# Editing a minibinder against a bacterial DNA-binding protein

The target is a bacterial DNA-binding protein, or possibly one domain of it. Its site combines a helical surface with neighboring loops, offering aromatic, aliphatic and charged side chains to our 76-residue minibinder.

Target sequence: MDKRKEEANRWLRQAENDLKTAGDMVEKENYNWACFVCQQAAEKALKSVYILRAESSEPVHSLFYLLRGDTKKGLKGIPELQNMTREAQELDKVYIPTRYPNGIPAGIPSEFYTKEDGEKCLRMARKIVGAVKKLF

Starting binder: GFSHFYEEMEGATMEELLRLLDRLFAAFRRELARERREAEERGLSSEEEEEAALELEEEFRDVMDEILERLYEASQ

Structure prediction before any mutation:
Amino acid sequence: MDKRKEEANRWLRQAENDLKTAGDMVEKENYNWACFVCQQAAEKALKSVYILRAESSEPVHSLFYLLRGDTKKGLKGIPELQNMTREAQELDKVYIPTRYPNGIPAGIPSEFYTKEDGEKCLRMARKIVGAVKKLF
Amino acid sequence: GFSHFYEEMEGATMEELLRLLDRLFAAFRRELARERREAEERGLSSEEEEEAALELEEEFRDVMDEILERLYEASQ
Repeated sequence: MDKRKEEANRWLRQAENDLKTAGDMVEKENYNWACFVCQQAAEKALKSVYILRAESSEPVHSLFYLLRGDTKKGLKGIPELQNMTREAQELDKVYIPTRYPNGIPAGIPSEFYTKEDGEKCLRMARKIVGAVKKLF
Repeated sequence: GFSHFYEEMEGATMEELLRLLDRLFAAFRRELARERREAEERGLSSEEEEEAALELEEEFRDVMDEILERLYEASQ
């Protein structure tokens, strides 16, 4: 196994660890952080594929663009995982609103996240990470 | 920056790490807002403003990843 594949596996393992942490967060009723960590896990998994293929992901954080690609930024995408676009878009909503909400520093307020939100984020992130694992 | 969070993680319990995560995000929002105000005051280009924000976010993500790693270890 070459050094690039070893690095890609480290990123994928970090994604898997983050999913376990997100699961624990749901169990402890930290739904807001569970959702955020789910987005982070999916992002690390998708970036592990870019590393595996020796392709640049730049500091792109959008799951949707990591999957689809973006010609202007030289982002090639992951053609095999196009069926995960819906999950990526949904998880992007967690990241984008908490980072740049309408000029209001809303953050990740716990009162806006329910158990159902946390469980849904877990399901979506697990699907993406599971699909990535099959590409190894 | 966010470097002081690394010292606060030392010996932190799971509960303390979760509180640290809340504080880190709040700090990131404050720093990002400050960077945007400074960029506007200095008349920076869109490219310069984006680069500064990306650098700040990289620092934030490094600290967050360390907190997540410690949270994972604490749950084992």

Every structure and binding outcome here comes from computation, and nothing has been measured. Each mutant is built on and compared with the baseline, the best design so far. Edits always refer to the binder, whose second and third helices face the target.

## p.Leu18Val, p.Leu54Gln and p.Glu57Asp

Q: Leu18, in helix 2, grazes target Met25 and Asn30. In helix 3, Leu54 packs against target Pro59, while Glu57 hydrogen-bonds to target His61 and Tyr95 and salt-bridges to Arg99. What happens to predicted binding with these edits?

A: It improves, and this mutant becomes the baseline. Val18 remains peripheral, Gln54 still meets the proline, and Asp57 keeps both hydrogen bonds without the salt bridge. Binder Leu71 gains target Thr21, while binder Met14 loses target Lys28. No single edit can take the credit.

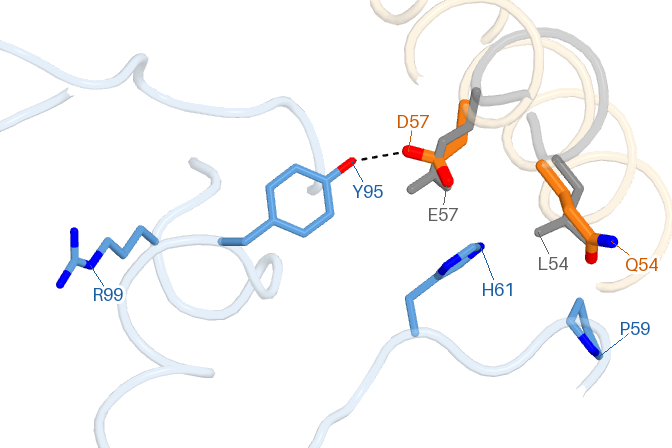
The p.Glu57Asp and p.Leu54Gln edits, old side chains gray and new ones orange, with target Pro59, His61, Tyr95 and Arg99 in blue. These views use one predicted model apiece and draw its polar contacts as dashes; only those that persist from model to model count as bonds in the text.

## p.Asp22Ile

Q: Asp22, in helix 2, packs against target Trp33 and hydrogen-bonds to it. How is predicted binding affected by isoleucine here?

A: Negatively. Ile22 keeps the packing but cannot hydrogen-bond, and the binder shifts, losing contacts with target Pro59 and Pro105. The polar link probably helps hold it in position.

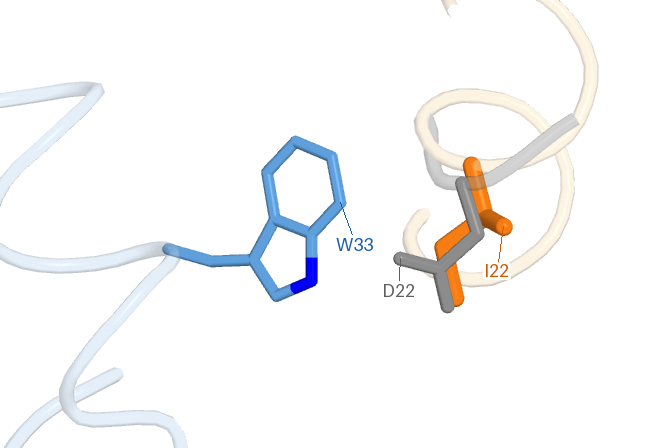
The p.Asp22Ile edit beside target Trp33.

## p.Leu21Val, p.Arg36Gln and p.Arg61Lys

Q: In helix 2, Leu21 rests on target Trp33, and Arg36 hydrogen-bonds to the backbone of target Gly103. In helix 3, Arg61 engages target Gln40, Glu43 and His61. True or false: these edits cost predicted binding.

A: True, and heavily; no reliable binding arrangement emerges. Valine has less reach than leucine, and lysine fewer hydrogen-bond donors than arginine, so either might contribute.

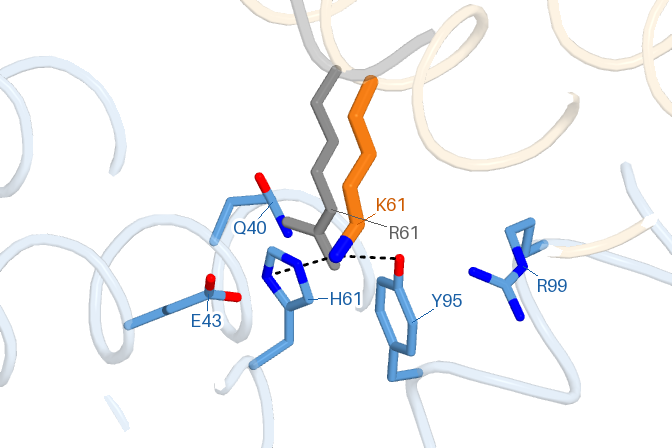
The p.Arg61Lys edit with target Gln40, Glu43, His61, Tyr95 and Arg99.

## p.Asp57Asn

Q: Asp57 hydrogen-bonds to target His61 and Tyr95. May I ask whether its neutral counterpart is bad news for predicted binding?

A: Yes, it is. Asn57 trades both partners for target Thr98. A carboxylate, with two accepting oxygens, seems better suited to that pair than an amide.

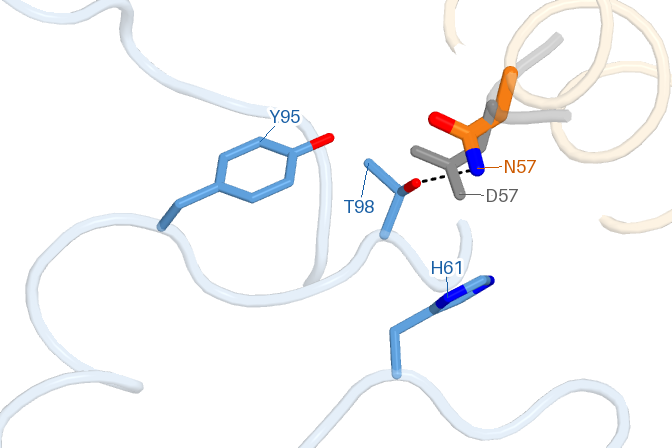
The p.Asp57Asn edit with target His61, Tyr95 and Thr98.

## p.Asp57Ser

Q: The baseline keeps Asp57 and its bonds to target His61 and Tyr95. How does a serine mutant stack up on predicted binding?

A: Behind it. Ser57 only brushes the histidine, and binder Arg61 loses its bond to target Gln40 and sits near the like-charged Lys47. Serine is probably too short to sustain this polar network.

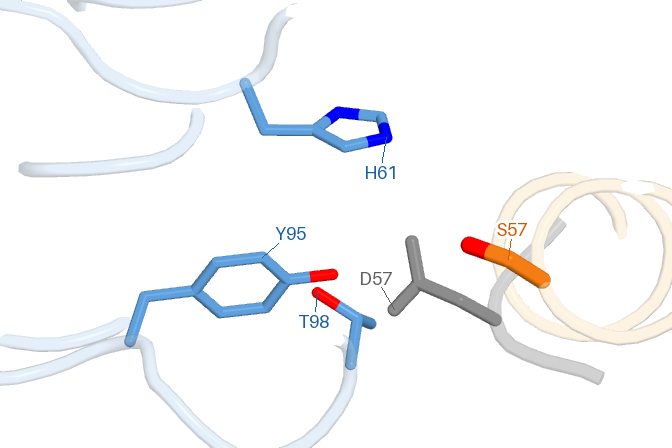
The p.Asp57Ser edit with target His61, Tyr95 and Thr98.

## p.Arg29Gln

Q: Arg29, in helix 2, packs against target Ile104 and hydrogen-bonds to the backbone of target Pro105. What happens to predicted binding with glutamine?

A: It is roughly unchanged, and the baseline stays. Gln29 only skims that loop, suggesting that arginine's contacts add little.

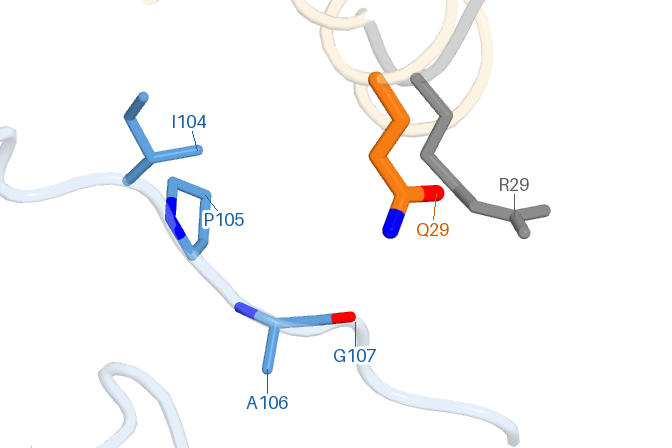
The p.Arg29Gln edit beside target Ile104, Pro105, Ala106 and Gly107.

## p.Asp57Met, p.Phe60Val and p.Gln76Glu

Q: Asp57 bonds to target His61 and Tyr95, Phe60 in helix 3 lies against target Phe36, and the terminal Gln76 grazes target Lys20. How do these edits affect predicted binding?

A: Very negatively. Met57 packs against target Ile104 and Pro105 instead, while Val60 and Glu76 make no lasting contact. Losing the carboxylate and an aromatic contact together may explain the size of the drop.

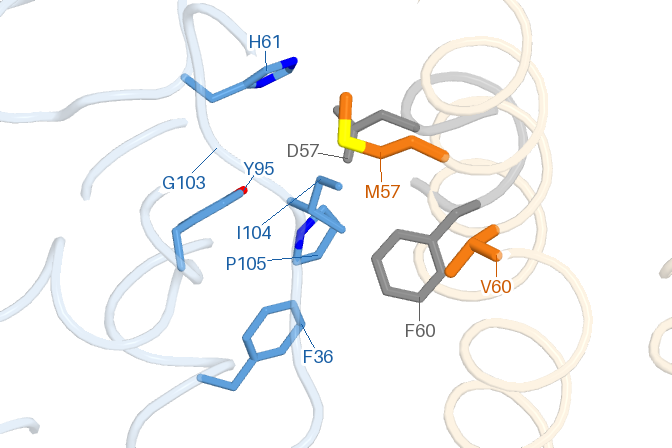
The p.Asp57Met and p.Phe60Val edits with target Phe36, His61, Tyr95, Gly103, Ile104 and Pro105.

## p.Val18Thr, p.Met64Ile and p.Tyr72Leu

Q: Val18 brushes target Asn30 and Trp33. In helix 3, Met64 meets target Phe36, and Tyr72 packs against target Asn17 and Lys20, hydrogen-bonding to the former. True or false: these edits cost predicted binding.

A: False; it stays about level, and the edits are not kept. The packing survives without the hydrogen bond, and binder Met14 and Ala53 pick up target Lys28 and Tyr100, respectively. Gains and losses could be cancelling.

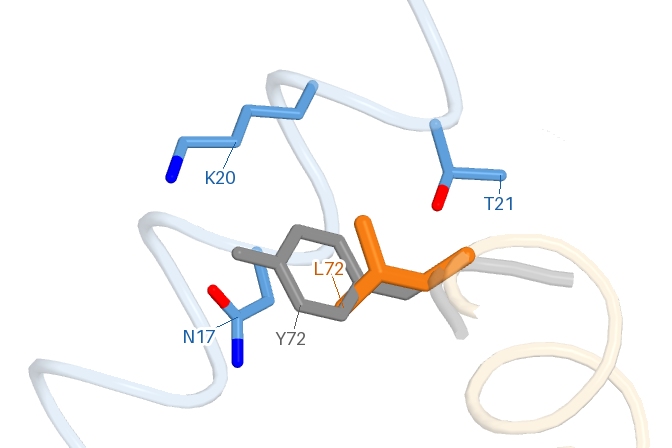
The p.Tyr72Leu edit with target Asn17, Lys20 and Thr21.

## p.Leu21Glu, p.Leu68Phe and p.Ser75Asp

Q: Leu21 packs against target Trp33. In helix 3, Leu68 lightly touches target Asp18, Thr21, Val37 and Lys44, and Ser75 hydrogen-bonds to target Asp24. Are these edits bad news for predicted binding?

A: Yes, very bad: the binder has no trustworthy placement. Possible causes are a charge buried against the tryptophan, crowding by phenylalanine, and repulsion between two aspartates.

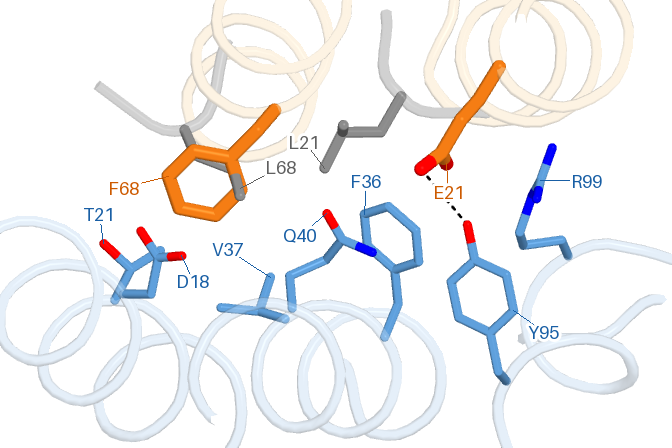
The p.Leu68Phe and p.Leu21Glu edits with target Asp18, Thr21, Phe36, Val37, Gln40, Tyr95 and Arg99.

## p.Met14Phe

Q: Met14, in helix 2, has no persistent target contact in the baseline. How does a phenylalanine mutant compare on predicted binding?

A: It comes out ahead and becomes the baseline. Phe14 packs against target Asp24, Met25 and Lys28, and binder Asp57 gains target Tyr100. A broad, rigid ring probably covers this patch more steadily than flexible methionine.

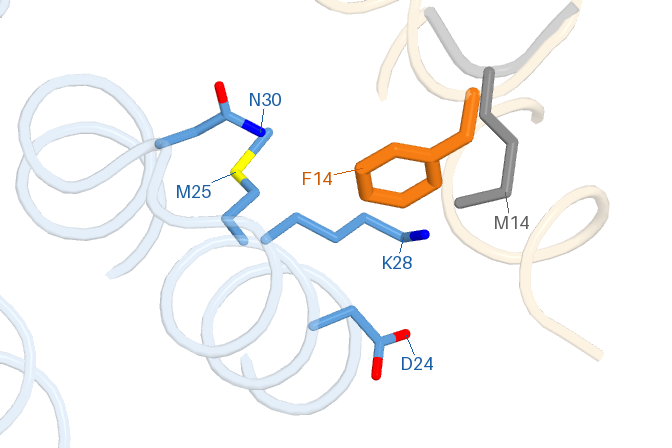
The p.Met14Phe edit with target Asp24, Met25, Lys28 and Asn30.

## p.Val18Ile, p.Leu21Arg and p.Ala33Trp

Q: Along helix 2, Val18 meets target Asn30, Leu21 meets target Trp33, and Ala33 grazes target Ile104. What happens to predicted binding if all three grow?

A: It gets much weaker, with no dependable model of the complex. Added bulk or charge may be responsible. Every mutant replacing Leu21 has fared this way, though always alongside other edits.

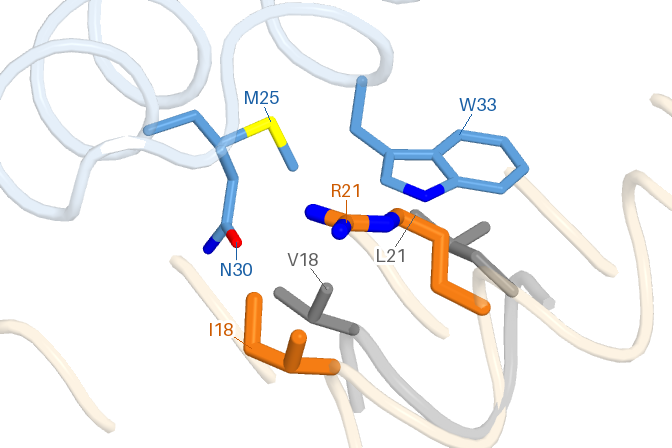
The p.Leu21Arg and p.Val18Ile edits with target Met25, Asn30 and Trp33.

## p.Asp22Leu, p.Arg29Tyr and p.Met64Lys

Q: Asp22 hydrogen-bonds to target Trp33, Arg29 does so to the backbone of target Pro105, and Met64 lies against target Phe36. How is predicted binding affected by these edits?

A: It suffers greatly, and the binder finds no convincing position. Leucine cannot form aspartate's hydrogen bond, and lysine brings charge to a hydrophobic contact, but the causes cannot be separated.

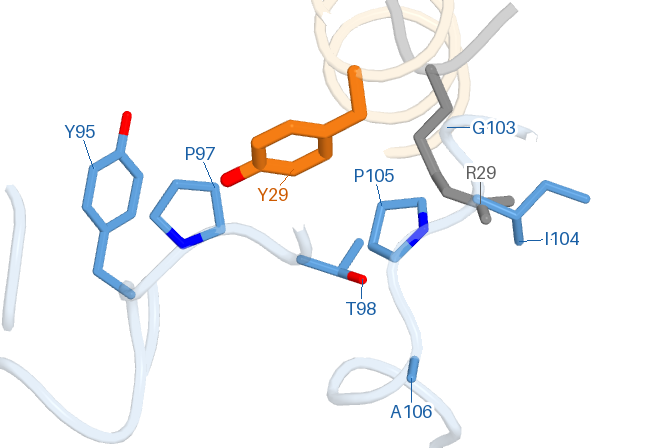
The p.Arg29Tyr edit with target Tyr95, Pro97, Thr98 and Gly103 through Ala106.

## p.Asp22Asn, p.Phe25Glu and p.Arg36Ala

Q: Asp22 bonds to target Trp33, Phe25 in helix 2 packs against target Trp33 and Ile108, and Arg36 contacts target Gly103 and Ile104. True or false: these edits cost predicted binding.

A: False; it is roughly retained, and the baseline stands. Asn22 preserves the hydrogen bond, Glu25 packs against the same partners, and Ala36 loses contact. Binder Met64 also reaches target Trp33. Position 22 seems to need hydrogen bonding more than charge.

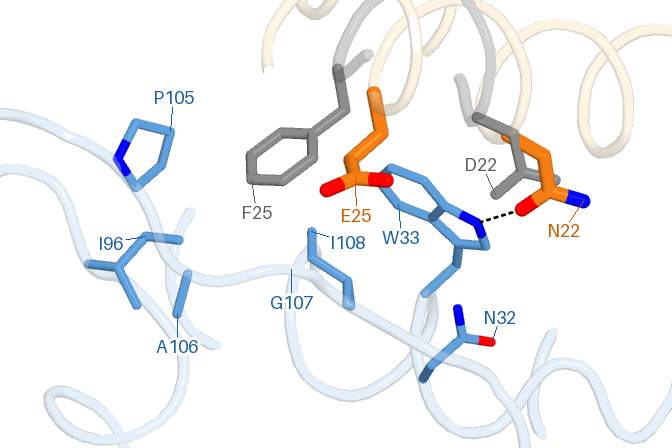
The p.Phe25Glu and p.Asp22Asn edits with target Asn32, Trp33, Ile96 and Pro105 through Ile108.

## p.Arg61His, p.Asp65Thr and p.Tyr72Pro

Q: Along helix 3, Arg61 salt-bridges to target Glu43 and bonds to target His61, Asp65 salt-bridges to target Lys44, and Tyr72 rests on target Asn17 and Lys20. Would these edits be bad news for predicted binding?

A: Yes, the loss is large. Both salt bridges vanish: the new histidine engages target Tyr95, Thr65 loses contact, and Pro72 just brushes target Thr21. Proline may also distort the helix.

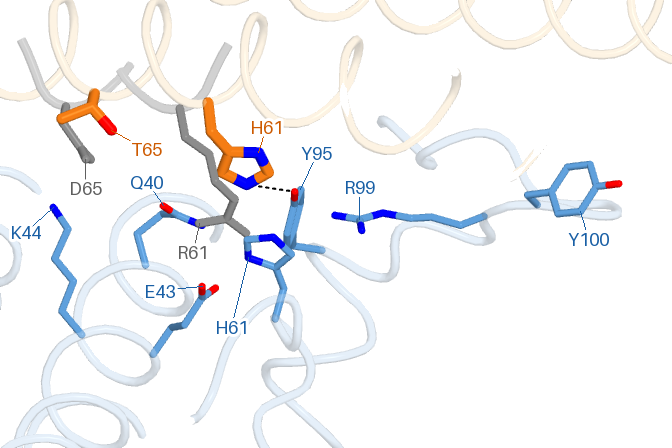
The p.Arg61His and p.Asp65Thr edits with target Gln40, Glu43, Lys44, His61, Tyr95, Arg99 and Tyr100.

## p.Tyr72Leu

Q: Tyr72 packs against target Asn17 and Lys20. How does leucine alone stack up against the baseline on predicted binding?

A: Behind it. Leu72 keeps both partners, binder Ser75 gains packing with target Asp24, and binder Arg36 loses target Ile104. These contacts do not clearly explain the drop. The earlier level result with Leu72 may reflect its companion edits or the different baseline.

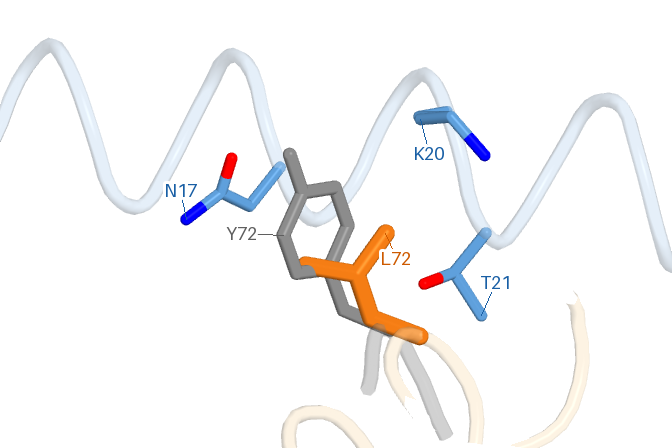
The p.Tyr72Leu edit beside target Asn17, Lys20 and Thr21.

## p.Arg36Ala

Q: Arg36 packs against target Gly103 and Ile104 and bonds to the glycine's backbone. What happens to predicted binding with this edit alone?

A: Very little, and the baseline stays. Ala36 makes no stable contact, so arginine's hold on this loop appears dispensable.

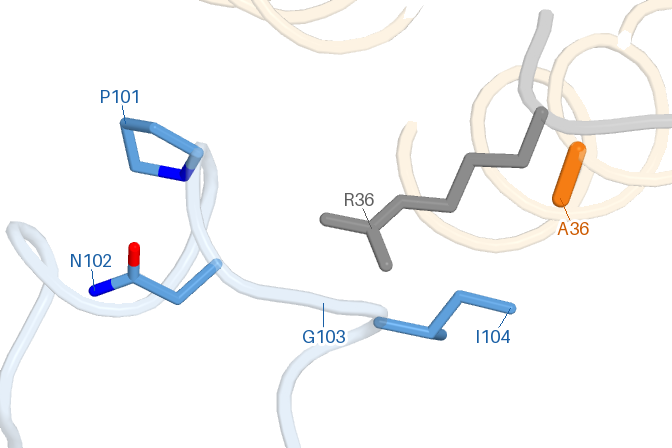
The p.Arg36Ala edit with target Pro101, Asn102, Gly103 and Ile104.

## p.Met64Val

Q: Met64 packs against target Phe36. How is predicted binding affected by the smaller valine?

A: Positively, making this mutant the baseline. Val64 keeps the same partner, while binder Arg36 loses target Ile104. The contacts offer no clear explanation, though a compact side chain may settle more easily against the ring.

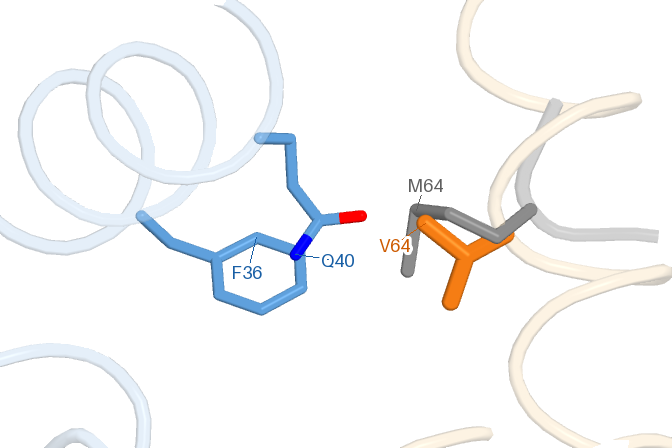
The p.Met64Val edit with target Phe36 and Gln40.

## p.Phe14Tyr, p.Val18Leu and p.Leu32Tyr

Q: In helix 2, Phe14 covers target Asp24, Met25 and Lys28, Val18 grazes target Met25, Asn30 and Trp33, and Leu32 meets target Tyr100 and Ile104. True or false: these edits cost predicted binding.

A: True. Tyr14 keeps only target Lys28, Leu18 packs against target Asn30 and Trp33, and Tyr32 moves to target Pro101. Binder Asp22 loses its hydrogen bond to the tryptophan. Together, the larger side chains may disturb the fit.

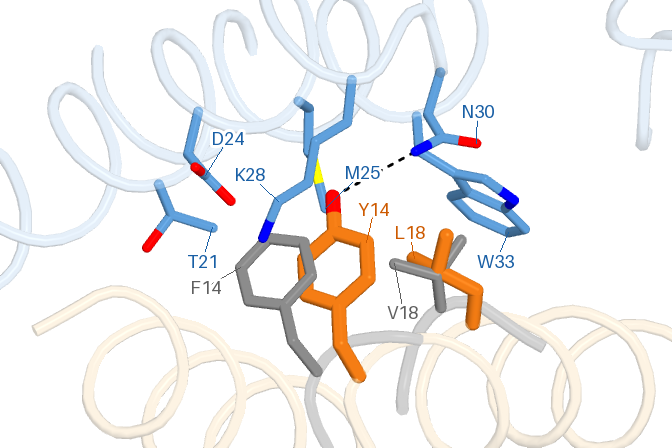
The p.Phe14Tyr and p.Val18Leu edits with target Thr21, Asp24, Met25, Lys28, Asn30 and Trp33.

## What this target wants

The best design carries p.Met14Phe, p.Leu18Val, p.Leu54Gln, p.Glu57Asp and p.Met64Val. Its interface is confidently modelled, and its predicted binding is far better than the starting binder's.

Final binder: GFSHFYEEMEGATFEELVRLLDRLFAAFRRELARERREAEERGLSSEEEEEAAQELDEEFRDVVDEILERLYEASQ

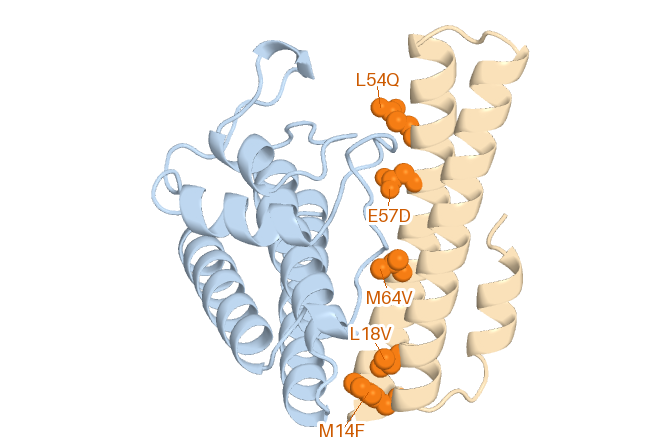
The final complex, with the target pale blue, the binder pale orange and side chains that differ from the start as orange spheres.

On binder helix 2, the predictions favor phenylalanine at 14 against target Asp24, Met25 and Lys28, and a hydrogen-bonding residue at 22 for target Trp33. Grouped edits also suggest keeping Leu21 against that tryptophan. The binder's Arg29 and Arg36 appear less important.

On helix 3, they favor valine at 64 against target Phe36 and tyrosine at 72 against target Asn17 and Lys20. Aspartate at 57 outperforms asparagine and serine, although it is not among the final model's main contacts. Binder Arg61 and Asp65, paired with target Glu43 and Lys44, look worth keeping, though neither is tested alone.

The predictions discourage a hydrophobic residue at binder position 22 and removal of the carboxylate at 57. More tentatively, they argue against charge at 21 or 64, a carboxylate facing target Asp24, and proline within helix 3.